User: The target is a cupin domain-containing protein from Phyllobacteriaceae: MTATEQFIVEDGPYALWSPARIEDMQANIWSGKVGTVLVSETETFRVWHISIAPGERLPFHRHVLDYFWTVLSNGRARSHYEGGAVRETTYCAGDTRHFSFAPGEHMVHDLENVGDETLVFVTVEMKAGKNAPLAL

The starting binder is an antibody Fv: VH: QVQLQQSGAELMKPGASVKISCKATGYSFNMDAIEWVKQRPGHGLEWIGEIVMGDGESNYNEKFKGKATFTADTSSNTAYMQLSSLTSEDSAVYYCARDNPFSAKPISYWGQGTSVTVSS VL: DIKMTQSPSSMYASLGERVTITCKASQDIYLFLSWFQQKPGKSPKTLIYRATTLDDGVPSRFSGSGSGQDYSLTISSLEYEDMGIYYCLQGFSYPRTFGSGTKLEIK

Where do they meet?

Expert: Every structure and change in binding here is a prediction, not a measurement. The light chain lies against the target's D11–P13 loop and helical residues Y14, A15, I22 and M25. The heavy chain's CDR-H3 meets the target's Y81–R87 stretch, partly through backbone hydrogen bonds. Numbering is sequential along each chain, and residues without a chain label are the target's.

User: Is heavy-chain N59M+P101L with light-chain S93T favourable for binding?

Expert: No, it is predicted to be unfavourable, so the starting design remains the parent. Heavy-chain L101 keeps the backbone hydrogen bonds to G84 and A85 but loses proline's packing against A85. That may outweigh the new contact between heavy-chain M59 in CDR-H2 and V9. Light-chain T93, like serine, only grazes the target.

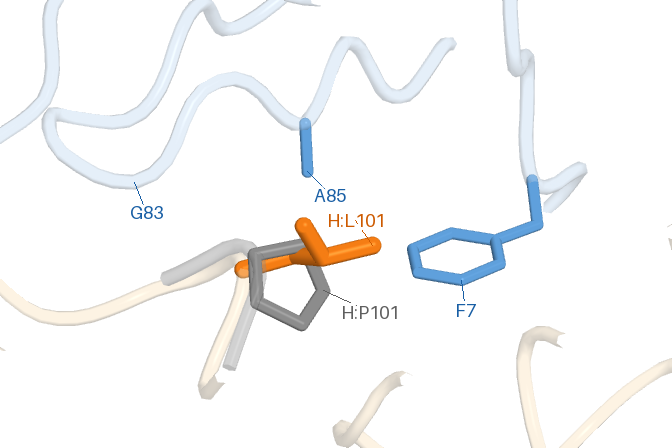
Heavy-chain P101L near target F7, G83 and A85, with the old side chain gray, the new one orange and target residues blue. The close-ups each come from a single predicted structure, whose polar contacts are dashed; the description keeps to bonds found in a majority of the models.

User: Does heavy-chain F29T+E57L with light-chain F32N weaken or strengthen the grip?

Expert: It greatly weakens the predicted grip, leaving no reliable pose. Neither heavy-chain position has a steady target contact in the parent, whereas light-chain F32 in CDR-L1 rests against Y14 and M25. Replacing that ring with a small polar amide is the likeliest cause, though it is not isolated.

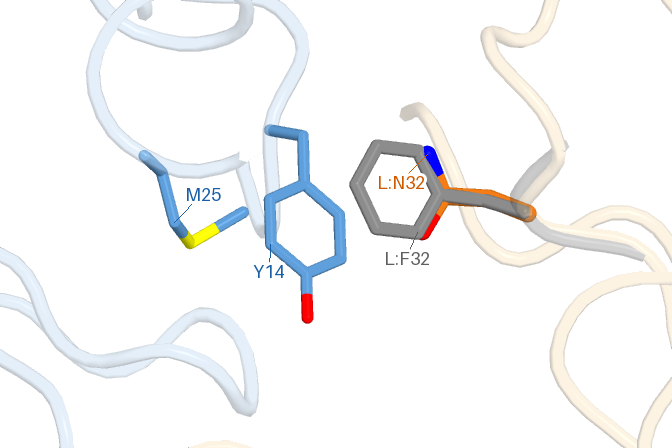
Light-chain F32N, overlaid on the parent's pose, near target Y14 and M25.

User: Should heavy-chain G54E with light-chain Y94R be considered a gain-of-binding mutant?

Expert: Yes, it gains predicted binding and becomes the parent. Light-chain Y94 in CDR-L3 lies along D11, G12 and P13. Arginine keeps the P13 contact and hydrogen-bonds to the D11 backbone, and its positive charge plausibly suits this acidic stretch. Heavy-chain E54 in CDR-H2 makes no steady contact in this model.

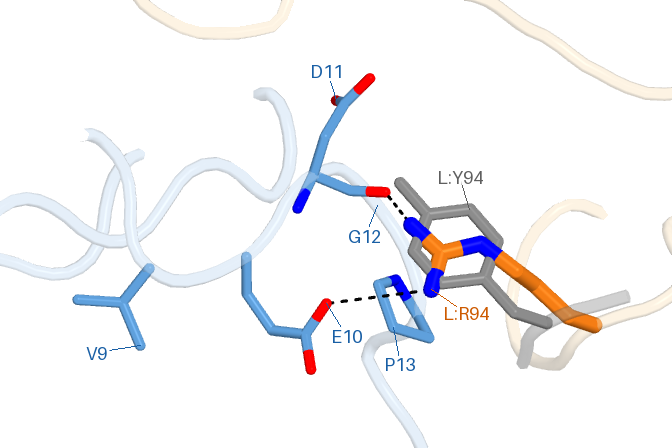
Light-chain Y94R beside target V9 through P13.

User: How does heavy-chain A104G with light-chain L31Y+G91L look?

Expert: Promising: predicted binding improves, and this mutant becomes the parent. Where light-chain L31 only brushes Q26, tyrosine spreads across I22, M25 and Q26 and hydrogen-bonds to the backbones of I22 and Q26. This may outweigh losing the heavy-chain A104 contact with H106 and the light-chain Y30 backbone bond to Q26. Light-chain L91 only skims Y14, but any of the three edits could contribute.

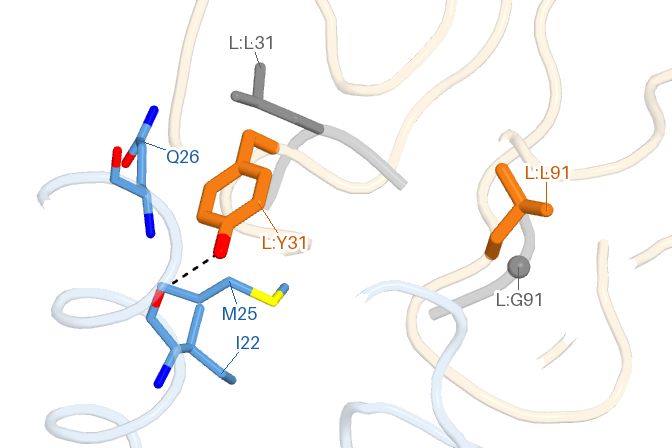
Light-chain L31Y+G91L with target I22, M25 and Q26.

User: Does heavy-chain F102Y with light-chain F32Y hold the target more tightly?

Expert: Seemingly not; the modelled grip loosens sharply. Heavy-chain Y102 gains hydrogen bonds to R87 and the G83 backbone but loses I8. Light-chain Y32 keeps only Y14, and both it and light-chain Y31 let go of I22 and M25. The added hydroxyls appear to disturb hydrophobic packing that the new bonds cannot replace.

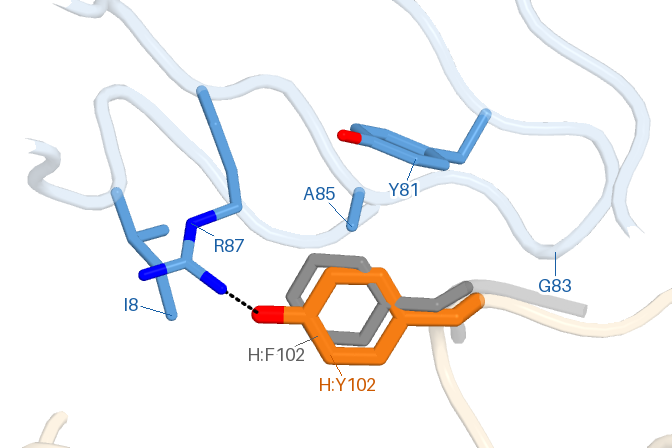
Heavy-chain F102Y among target I8, Y81, G83, A85 and R87.

User: Does heavy-chain G104L with light-chain L91G+S93K cost any binding?

Expert: Yes, much of the predicted binding is lost. Heavy-chain L104 now presses on E82 and G83, and light-chain K93 on A15, while light-chain Y31 loses M25. These contacts hardly explain so large a drop. Leucine may crowd CDR-H3, or removing light-chain L91 may leave nearby loops less supported.

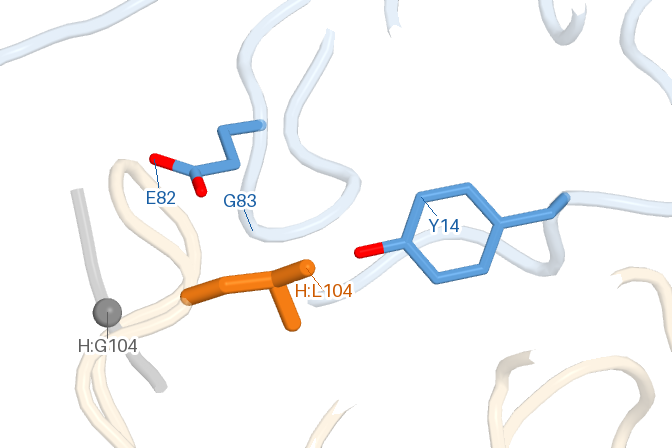
Heavy-chain G104L near target Y14, E82 and G83.

User: Is heavy-chain F102W+G104L a favourable change?

Expert: No, it is predicted to be strongly unfavourable. Tryptophan keeps Y81 and reaches M107 but gives up I8, A85 and R87, while leucine meets Y14 and E82. The pose shifts, and light-chain Y31 loses I22. Enlarging both CDR-H3 residues probably adds more bulk than the parent's fit allows.

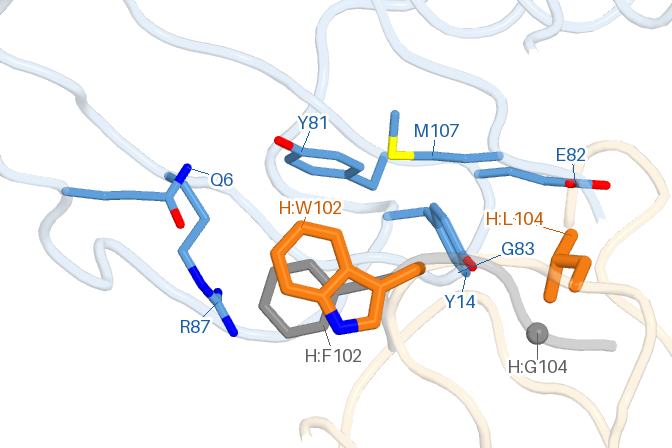
Heavy-chain F102W+G104L with target residues including Y14, Y81, E82, R87 and M107.

User: Does heavy-chain S103V with light-chain Y30I+R50N weaken or strengthen the grip?

Expert: It weakens the computed grip severely, and no dependable pose emerges. In the parent, light-chain R50 in CDR-L2 lies against I29 and forms a salt bridge with E82, which neutral asparagine cannot do. The light-chain Y30 ring on I22 also goes. Either loss could matter, while heavy-chain S103 has little contact to lose.

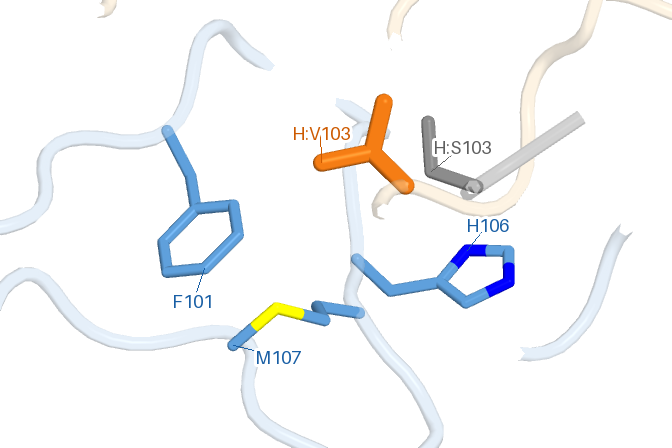
Heavy-chain S103V near target F101, H106 and M107.

User: Does heavy-chain S103V with light-chain Y31N+S93G count as a gain in binding?

Expert: No, predicted binding is about the same, and the parent stays. Light-chain N31 loses all of tyrosine's contacts with I22, M25 and Q26, while light-chain Y30 regains its backbone bond to Q26. The other two positions remain marginal. So the tyrosine seems dispensable here, and the previous mutant's drop more likely reflects its light-chain edits than heavy-chain S103V.

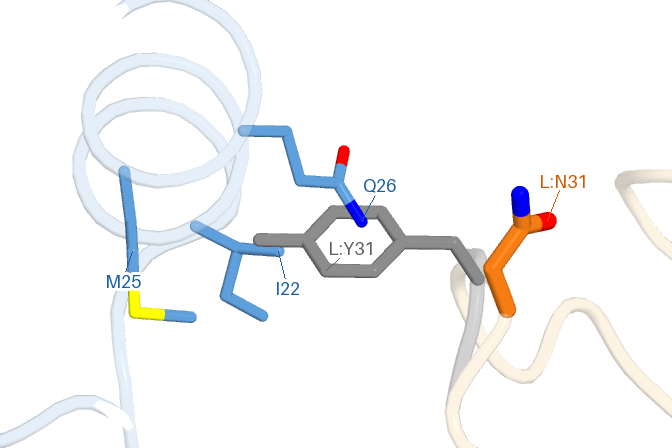
Light-chain Y31N beside target I22, M25 and Q26.

User: How does heavy-chain G56L+F102L+S103T look for binding?

Expert: Promising: computed binding improves, making this the parent. Heavy-chain L102 retains Y81, A85 and R87 but releases I8. Heavy-chain E54 and D55 now settle against I8, the former also forming a salt bridge with R87, and heavy-chain E50 no longer sits close to the like-charged D11. Heavy-chain L56 has no steady contact and heavy-chain T103 stays peripheral, so the benefit may come indirectly, through a better-seated CDR-H2.

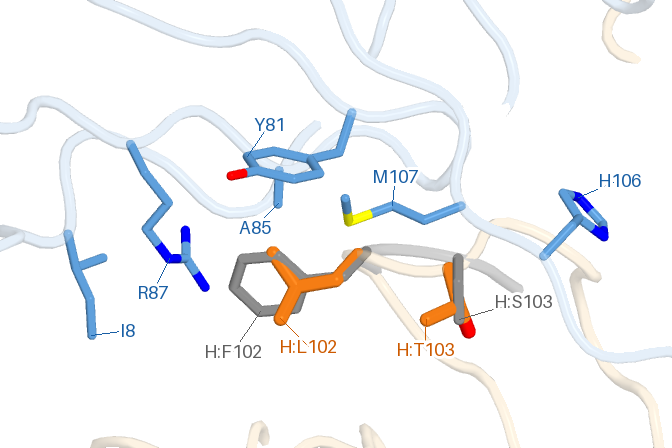
Heavy-chain F102L+S103T with target I8, Y81, A85, R87, H106 and M107.

User: Does heavy-chain D55E with light-chain R50T+S93T hold on more tightly?

Expert: Seemingly not; its predicted grip is far looser. Heavy-chain E55 keeps I8 and escapes the nearby charge of D11, and light-chain T93 changes little. However, light-chain T50 loses both I29 and the E82 salt bridge, and light-chain Y31 slips off I22 and M25. Losing arginine's reach and charge is a plausible cause.

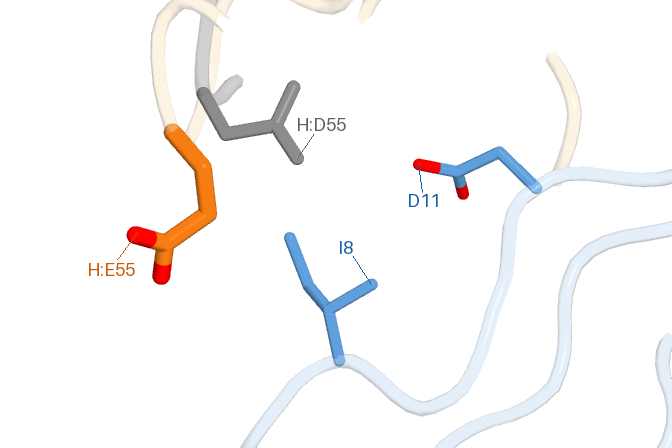
Heavy-chain D55E near target I8 and D11.

User: Does heavy-chain N100Q+G104Q with light-chain R50F cost anything?

Expert: Yes, predicted binding falls. Light-chain F50 lies against Y14 and E82 but loses I29 and cannot form the salt bridge. Heavy-chain Q104 adds contact with E82, heavy-chain T103 gains a backbone bond to G83, and heavy-chain Q100 still just skims G83. These additions apparently do not make up for the charge pair.

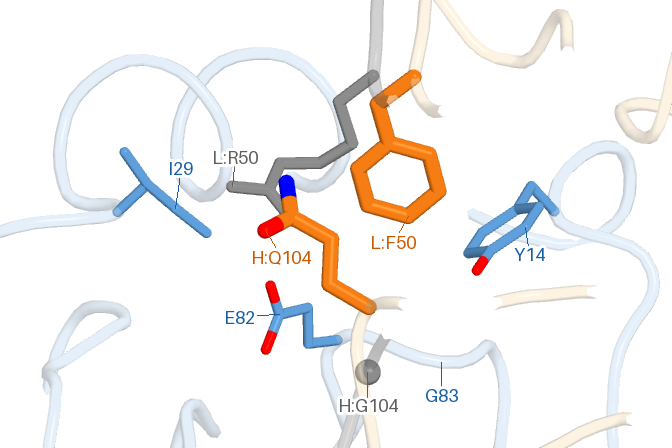
Light-chain R50F and heavy-chain G104Q with target Y14, I29, E82 and G83.

User: Is heavy-chain L102Y with light-chain F92L+R94G favourable?

Expert: No, the prediction is markedly unfavourable. Heavy-chain Y102 hydrogen-bonds to R87 but loses A85. Light-chain L92 keeps Y14 but loses its packing and backbone bond with A15. Light-chain G94 forfeits the E10 salt bridge and G12 backbone bond that arginine makes in this parent. Neighbouring contacts with I8 and I22 also go, so the damage is probably shared.

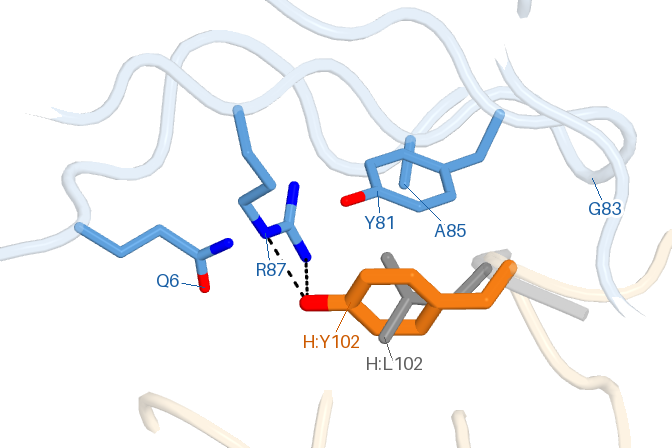
Heavy-chain L102Y among target Q6, Y81, G83, A85 and R87.

User: Does light-chain Y30T+Y31Q+L91Q weaken or strengthen the grip?

Expert: It weakens the modelled grip. Light-chain T30 trades packing on I22 for a backbone bond to Q26, light-chain Q31 merely brushes Q26, and light-chain Q91 stays marginal. Heavy-chain L102 also loses A85. Since an earlier mutant tolerates light-chain Y31N, the cost may come from removing both rings together, or from the third edit.

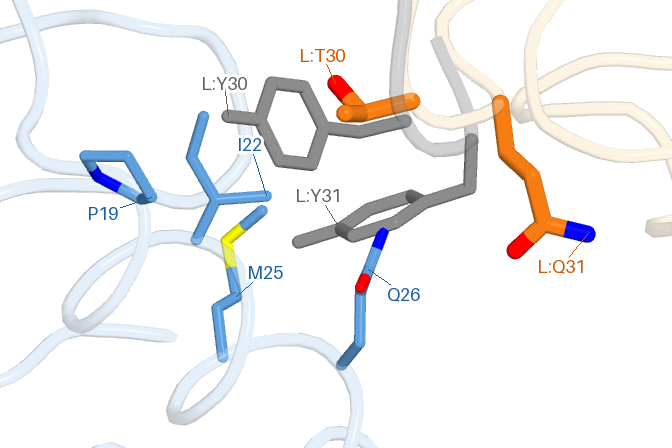
Light-chain Y30T+Y31Q beside target P19, I22, M25 and Q26.

User: Is heavy-chain E54N with light-chain Y30D a gain-of-binding mutant?

Expert: No, it is predicted to lose binding heavily, with no trustworthy pose. Judging from the parent, heavy-chain N54 lacks the charge to pair with R87, and light-chain D30 puts a carboxylate where a ring covers hydrophobic I22. Either could be responsible.

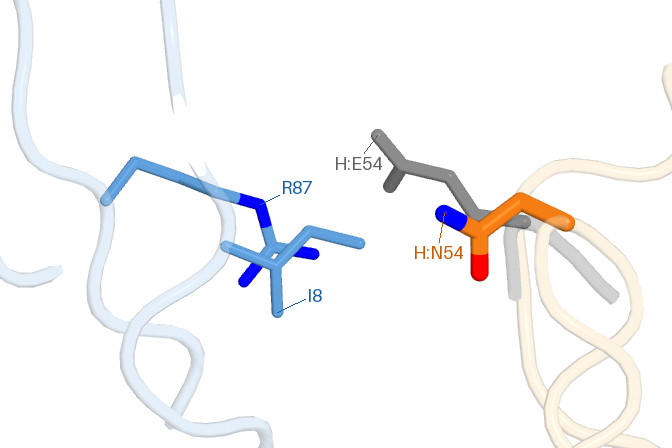
Heavy-chain E54N, overlaid on the parent's pose, near target I8 and R87.

User: How does light-chain R50K+F92N+R94G look?

Expert: Poor; predicted binding deteriorates greatly, and the pose is uncertain. Asparagine removes the ring lying on Y14 and A15, and glycine removes the charge paired with E10, probably undoing much of CDR-L3's hold. Lysine keeps a positive charge, but this mutant cannot show whether it would serve E82 as arginine does.

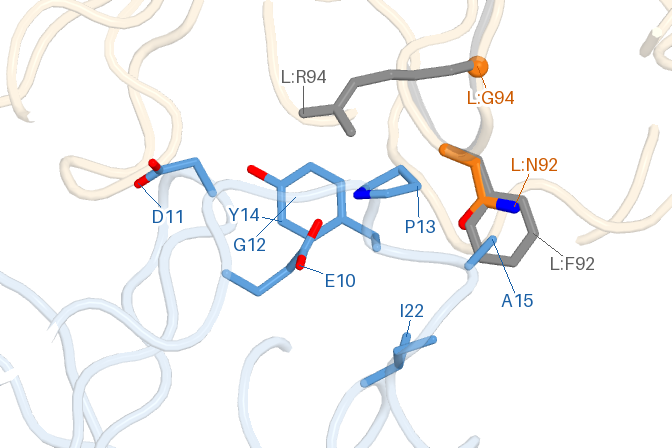
Light-chain F92N+R94G, overlaid on the parent's pose, with target E10 through A15 and I22.

User: Which design is best overall?

Expert: The best carries heavy-chain G54E+G56L+F102L+S103T+A104G and light-chain L31Y+G91L+Y94R. It is predicted to bind far better than the start, with a confidently modelled interface.

Its sequence is: VH: QVQLQQSGAELMKPGASVKISCKATGYSFNMDAIEWVKQRPGHGLEWIGEIVMEDLESNYNEKFKGKATFTADTSSNTAYMQLSSLTSEDSAVYYCARDNPLTGKPISYWGQGTSVTVSS VL: DIKMTQSPSSMYASLGERVTITCKASQDIYYFLSWFQQKPGKSPKTLIYRATTLDDGVPSRFSGSGSGQDYSLTISSLEYEDMGIYYCLQLFSRPRTFGSGTKLEIK

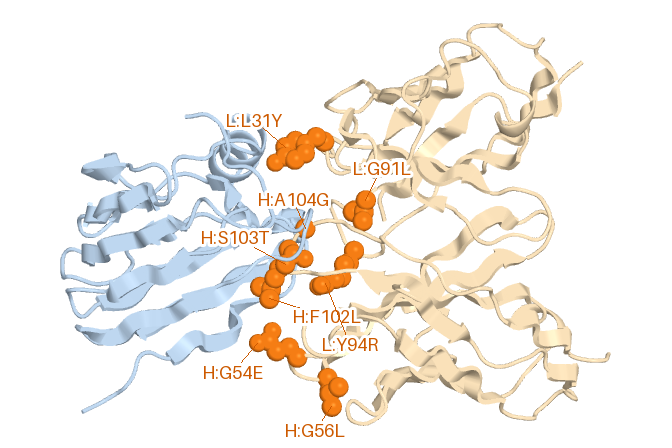
The whole final complex, with the target pale blue, the binder pale orange and side chains that differ from the start as orange spheres.

User: What does this target want from a binder?

Expert: The predictions favour hydrophobic packing flanked by matched charges, although grouped edits make each position's role an inference. The charge pairs are light-chain R50 with E82, light-chain R94 with E10, and heavy-chain E54 with R87. Aromatic light-chain Y30, F32 and F92 cover the helical patch of Y14, A15, I22 and M25, while light-chain Y31 extends that cover but seems replaceable. In CDR-H3, the favoured arrangement is heavy-chain P101 bonding through its backbone to G84 and A85, a moderately sized nonpolar heavy-chain L102 against Y81, A85 and R87, and a minimal heavy-chain G104.

The predictions argue against removing those charges, putting small polar residues at light-chain 30, 32 or 92, or adding a hydroxyl to light-chain F32. They also disfavour mutants with tyrosine or tryptophan at heavy-chain 102 or bulk at heavy-chain 104, even when these bring new hydrogen bonds.